# Side-chain replacements in a minibinder against a Tfx family DNA-binding protein

The target was a Tfx family DNA-binding protein.

Target sequence: MSGKKTNHNNSFLTARQREILSMIRQNYKKSEIANMLKITRQDVTILEKRAIMNIEKAFNTIQMTYEDGTSVRITIDKDTQILDAIREILSTGDKMNIKIRSSIPEIFTLLRICHGEKIKNGIMGAGTEVSILLDGRLILREIA

Starting binder sequence: MSEEEKESYKPFFRIMHGDGGETPLEAVELIYRYVDPEDQRDVLNVAIEVYGEEEIQEAIRQV

All structures and binding effects here were predicted from computer models, not measured.

## Pro11 to Lys

Replacing Pro11 with Lys in the binder's first helix was predicted to be beneficial, and this candidate became the parent sequence. Proline had grazed target Phe108, while lysine made no lasting contact. Binder Phe12 traded target Ile86 for Pro105, and binder Arg33 lost its salt bridge to target Asp94. These shifts do not explain the gain, but removing proline may have steadied the helix.

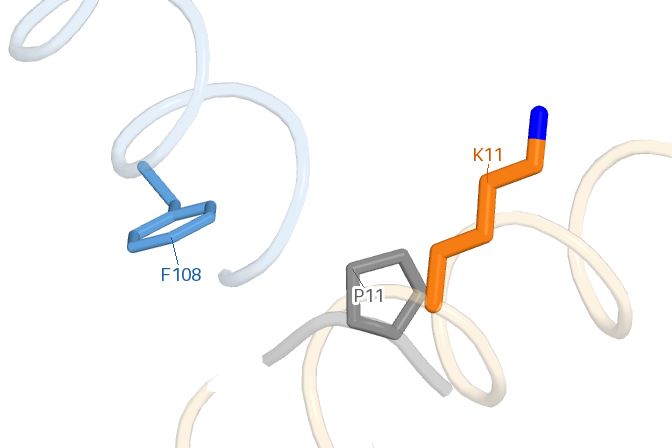
Pro11 to Lys near Phe108, with the old side chain gray, the new one orange and target residues blue. Only one of the repeated predictions is pictured each time, with dashes for its possible hydrogen bonds; the text follows the consensus of the predictions, so the two can differ.

## Leu30 to Thr

With Leu30 changed to Thr in the second helix, the binder was predicted to bind more weakly. Leucine had rested against target Ile104, which the shorter, more polar threonine may cover poorly. The candidate could not be placed reliably.

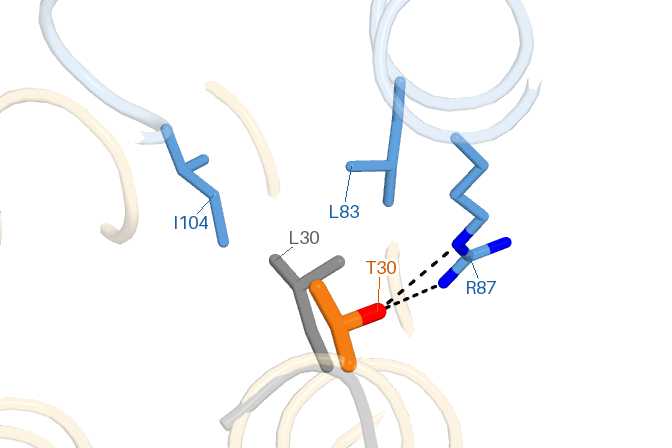
Leu30 to Thr beside target Leu83, Arg87 and Ile104.

## Phe12 to Gln

Phe12 to Gln was predicted to be highly damaging. The first-helix ring had lain against target Ile104, Pro105 and Phe108, a nonpolar patch that offers an amide few hydrogen-bond partners. No dependable binding mode emerged.

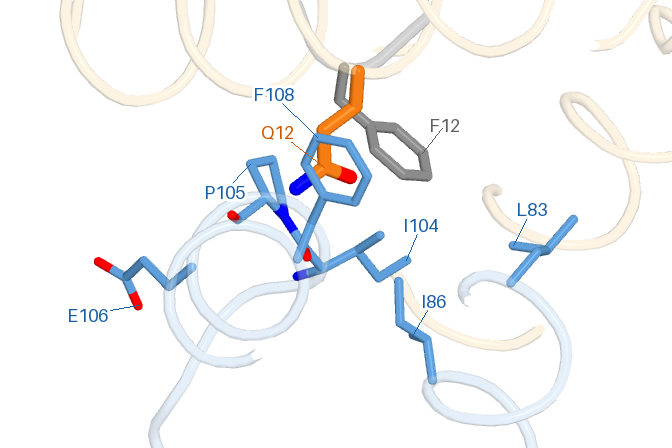
Phe12 to Gln, overlaid on the parent's pose, near target Ile104, Pro105 and Phe108.

## Phe12 to Leu

Phe12 to Leu made the candidate far less likely to bind, by the model, and left its position uncertain. Leucine is also nonpolar, so the patch probably needs the ring's size and flat shape as well.

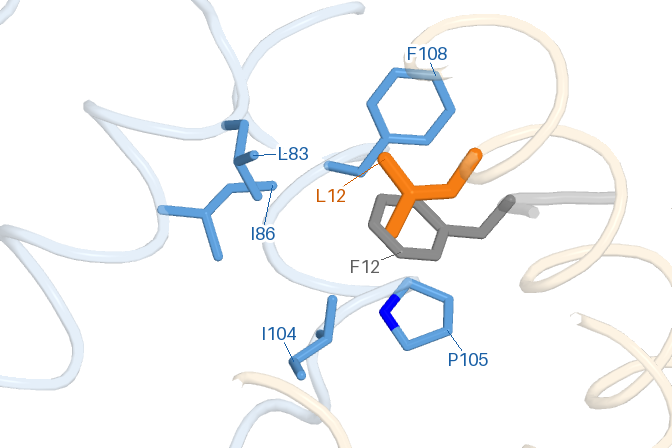
Phe12 to Leu among target Ile104, Pro105 and Phe108.

## Leu30 to Phe

Changing Leu30 to Phe was expected to hurt greatly. No trustworthy arrangement was found, but a rigid ring may be too bulky for the space leucine filled beside target Ile104.

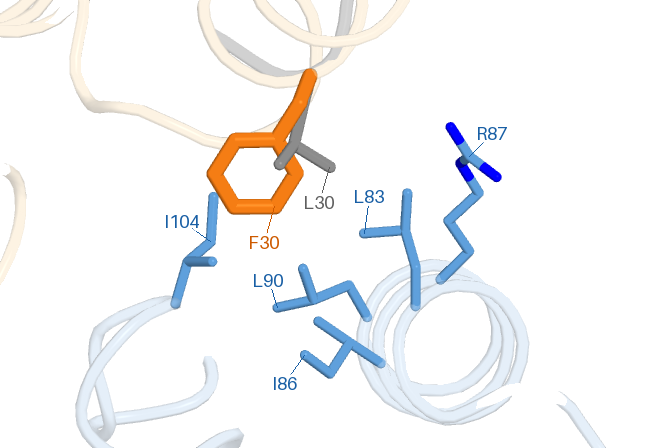
Leu30 to Phe, overlaid on the parent's pose, near target Leu83, Leu90 and Ile104.

## Val35 to Leu

Val35 to Leu, in the loop after the second helix, was predicted to be neutral and was not kept. Both residues only brushed target Ile104, so the extra carbon apparently added little.

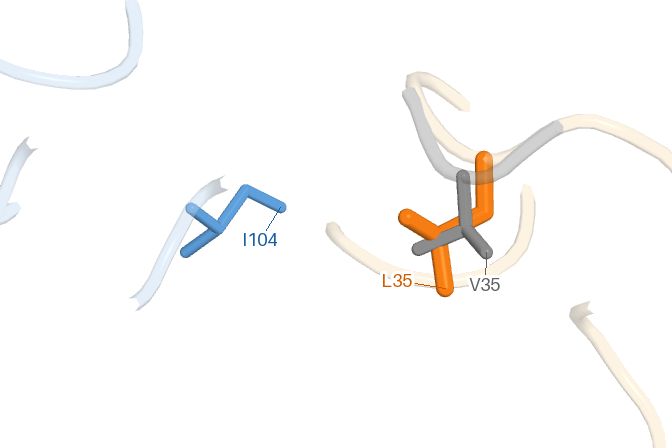
Val35 to Leu near target Ile104.

## Tyr9 to Asn

Replacing Tyr9 with Asn in the first helix was predicted to be strongly deleterious. Tyrosine had leaned on target Pro105, and aromatic faces pair well with proline rings. Small, polar asparagine offers no such face, and its complex was unresolved.

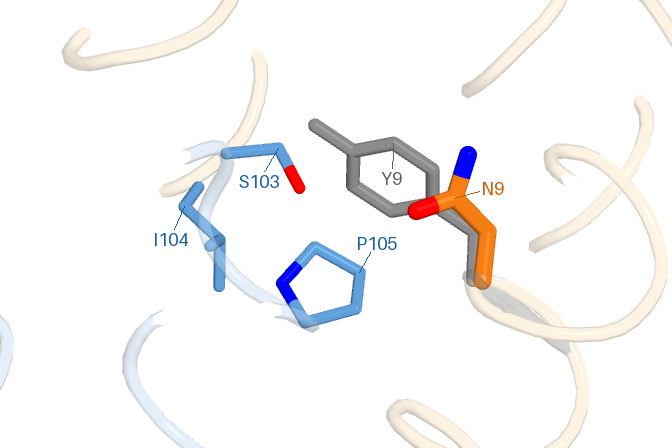
Tyr9 to Asn, overlaid on the parent's pose, near target Ser103, Ile104 and Pro105.

## Tyr34 to Lys

The Tyr34 to Lys candidate was predicted to bind much more weakly. This second-helix tyrosine had covered target Leu90, and a flexible, charged chain is probably a poor substitute there. The model settled on no convincing placement.

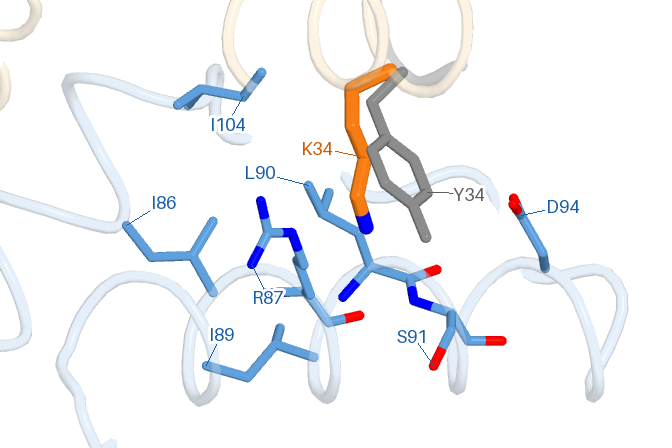
Tyr34 to Lys, overlaid on the parent's pose, near target Arg87, Leu90 and Asp94.

## Phe12 to Arg

Phe12 to Arg was expected to hurt badly, and gave no reliable complex. Arginine has a flat end, but burying its charge against target Ile104, Pro105 and Phe108 would likely be costly.

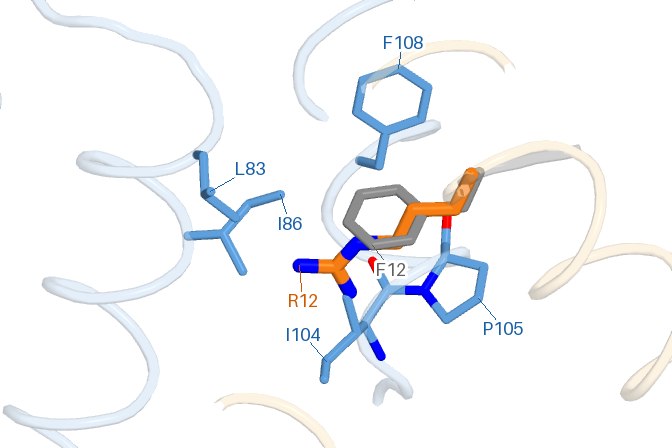
Phe12 to Arg, overlaid on the parent's pose, near target Ile104, Pro105 and Phe108.

## Tyr9 to Val

By the model, Tyr9 to Val left the binder far less likely to bind. Its placement was again doubtful. With a small polar and a small nonpolar residue both faring poorly, target Pro105 seemed to call for a broad ring.

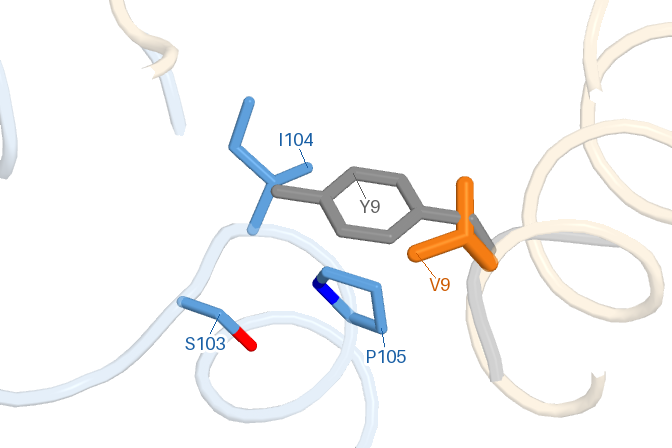
Tyr9 to Val, overlaid on the parent's pose, near target Ser103, Ile104 and Pro105.

## Leu30 to Val

Leu30 to Val was predicted to be deleterious, and its contacts could not be established. Valine resembles threonine without the hydroxyl, so polarity alone cannot explain the earlier loss. Leucine's reach and shape probably suit target Ile104 better than either short residue or the bulky ring.

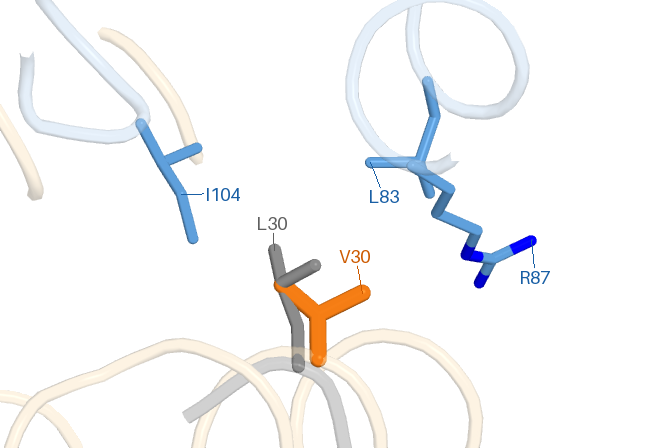
Leu30 to Val beside target Leu83, Arg87 and Ile104.

## Phe12 to Ile and Tyr34 to Phe

Together, Phe12 to Ile and Tyr34 to Phe were predicted to be very damaging, with no credible bound arrangement. The old rings had met target Ile104, Pro105 and Phe108, and Leu90, respectively. Earlier results make position 12 the suspect, though this candidate did not separate the two.

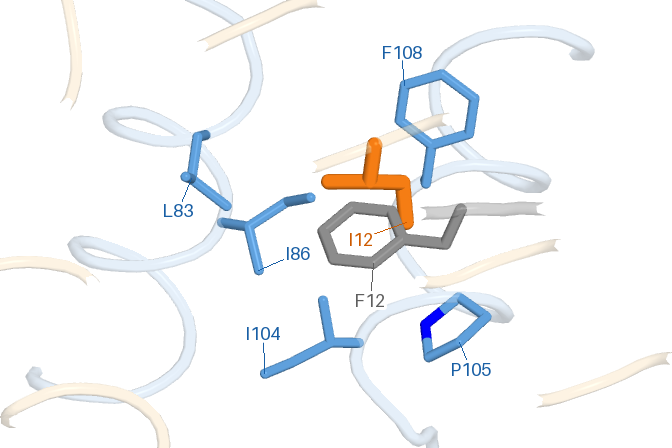
Phe12 to Ile among target Ile104, Pro105 and Phe108.

## Asp36 to Asn

Asp36 to Asn was predicted to be tolerated, without enough change to displace the parent sequence. This loop residue's salt bridge with target Lys99 dwindled to a faint contact, while binder Glu26 gained contact with target Leu83. The bridge thus appeared dispensable.

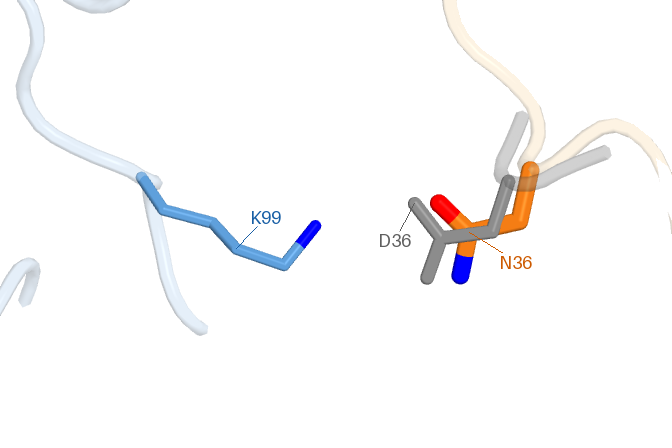
Asp36 to Asn near target Lys99.

## Glu22 to Met and Tyr34 to Phe

The candidate combining Glu22 to Met with Tyr34 to Phe was predicted to bind much more tightly, and both replacements were carried forward. In the loop between the first two helices, Met22 kept glutamate's contact with target Leu83 but offered an uncharged, greasy chain. Phe34, lacking the hydroxyl, kept target Leu90 and added Arg87.

Elsewhere, binder Phe12 regained target Ile86, binder Glu26 met target Leu83, and binder Asp19 formed a backbone-to-backbone hydrogen bond with target Gly122. A better nonpolar match may explain the gain, but neither replacement was tested alone.

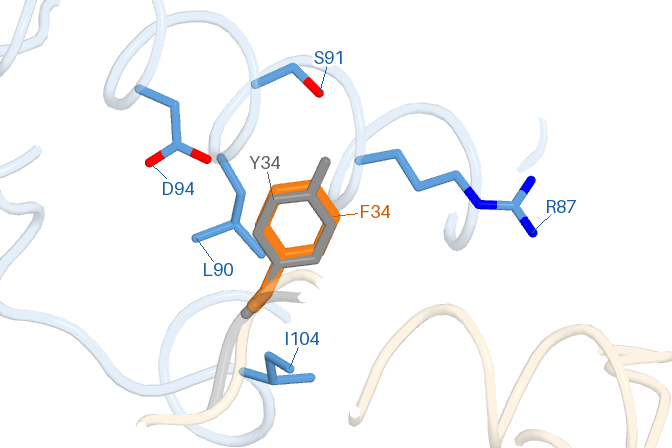
Tyr34 to Phe near target Arg87, Leu90 and Ser91.

## Phe12 to His and Met22 to Pro

Pairing Phe12 to His with Met22 to Pro was expected to hurt severely, and the complex became uncertain. Histidine is smaller and more polar than the ring that had spanned target Ile86, Ile104, Pro105 and Phe108. Proline stiffens a loop and lacks methionine's reach toward target Leu83. Either could be responsible.

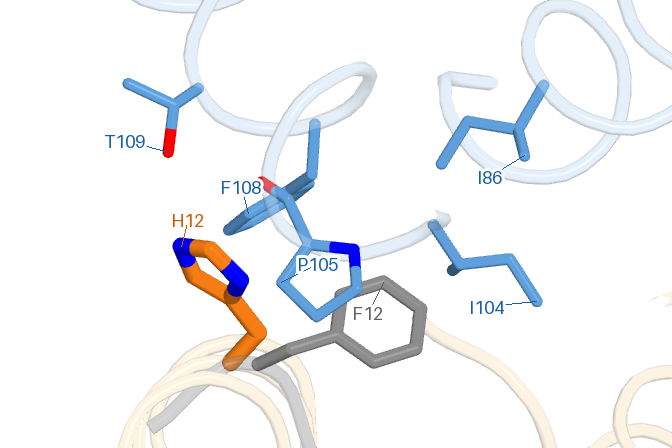
Phe12 to His, overlaid on the parent's pose, near target Ile86, Ile104, Pro105 and Phe108.

## Glu26 to Ala and Phe34 to Met

With Glu26 to Ala and Phe34 to Met, both in the second helix, the binder was predicted to bind far more weakly. Ala26 only skimmed target Leu83, where glutamate had packed, and Arg87. Met34 retained target Leu90 but lost Arg87.

Although binder Tyr9 gained target Ile104, binder Phe12 lost target Ile86, binder Met16 lost target Leu83, and the backbone bond to target Gly122 disappeared. The pair seemingly loosened the wider interface.

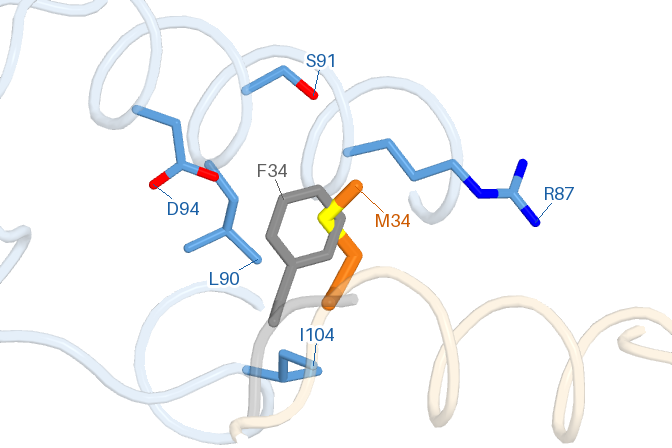
Phe34 to Met near target Arg87, Leu90 and Ile104.

## Glu26 to Tyr

Glu26 to Tyr was predicted to be strongly deleterious. Yet tyrosine lay against target Leu83 and Arg87 and hydrogen-bonded to Asp84, while binder Glu29 gained a salt bridge with target Arg87. Binder Phe12 shifted from target Ile86 to Leu83, binder Leu30 lost target Leu83, and the backbone bond to target Gly122 went. The ring may have won its local contacts by unseating more valuable ones.

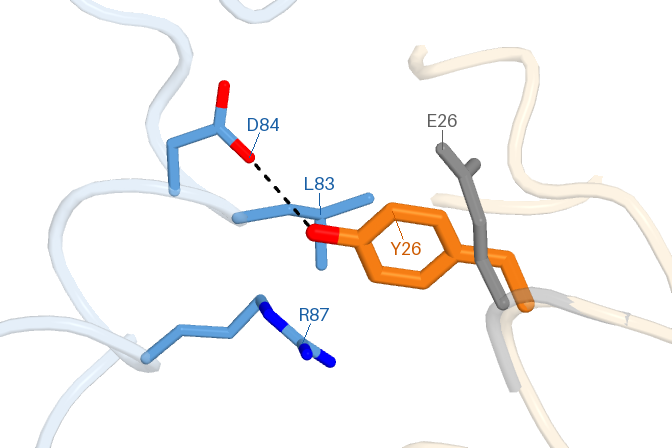
Glu26 to Tyr beside target Leu83, Asp84 and Arg87.

## Gly21 to Leu

Gly21 to Leu was predicted to be advantageous and joined the parent sequence. This loop glycine had made no persistent contact, whereas leucine settled against target Gly122, whose lack of a side chain leaves backbone accessible. Binder Tyr9 also reached target Ile104. The added packing apparently outweighed the loss of binder Asp19's backbone bond to target Gly122.

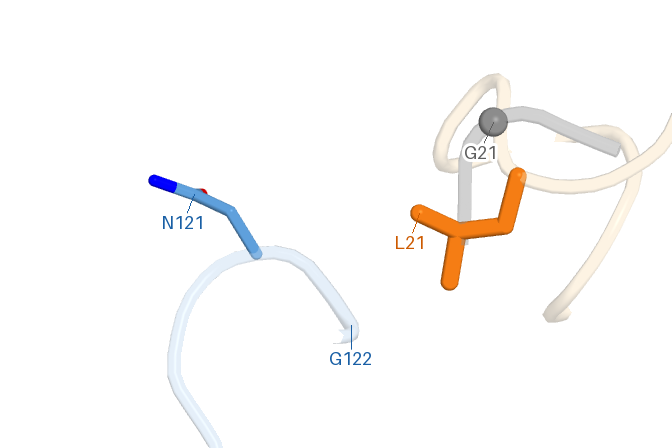
Gly21 to Leu near target Asn121 and Gly122.

## Phe34 to Ile

Phe34 to Ile made the candidate much less likely to bind, by the model. Phenylalanine had touched target Leu90 and Ser91, whereas isoleucine touched Leu90 and Ile104. Binder Tyr9, Phe12 and Met16 lost target Ile104, Ile86 and Ile82, respectively, suggesting that the ring at 34 helped seat the first helix too.

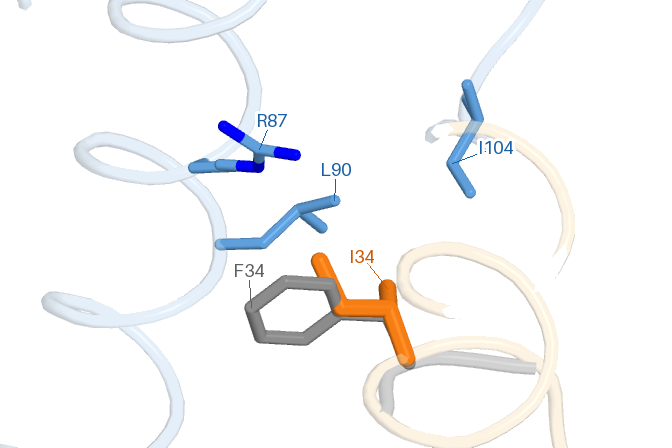
Phe34 to Ile, with the parent overlaid on the new pose, near target Arg87, Leu90 and Ile104.

## The resulting design

The best design carried Pro11 to Lys, Gly21 to Leu, Glu22 to Met and Tyr34 to Phe. It had a confidently modelled interface and was predicted to bind much more tightly than the starting binder.

Final binder sequence: MSEEEKESYKKFFRIMHGDGLMTPLEAVELIYRFVDPEDQRDVLNVAIEVYGEEEIQEAIRQV

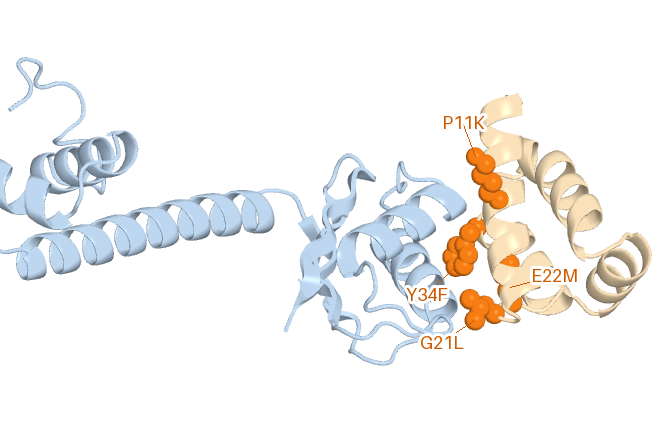
The final complex, with the target pale blue, the binder pale orange and the changed side chains as orange spheres.

## What this target wants from a binder

The predictions favor closely fitted nonpolar side chains across target Leu83, Ile86, Leu90, Ile104, Pro105 and Phe108. On the binder, that means phenylalanine at 12, a broad ring such as tyrosine at 9, leucine at 30 and an aromatic ring at 34. Ile15 and Met16 also covered target Phe108 but were never varied.

In the binder's loop, the predictions favor leucine at 21 against target Gly122, and methionine at 22 against target Leu83, the latter supported only together with Phe34. Lysine is preferred to proline at 11. Glu26, which ended in a salt bridge with target Arg87, is worth keeping, while positions 35 and 36 accepted conservative replacements.

The predictions argue against smaller, polar or charged substitutes for the binder's three key rings, against shrinking or enlarging Leu30, and against bulk at 26 that adds local contacts at the expense of neighboring ones.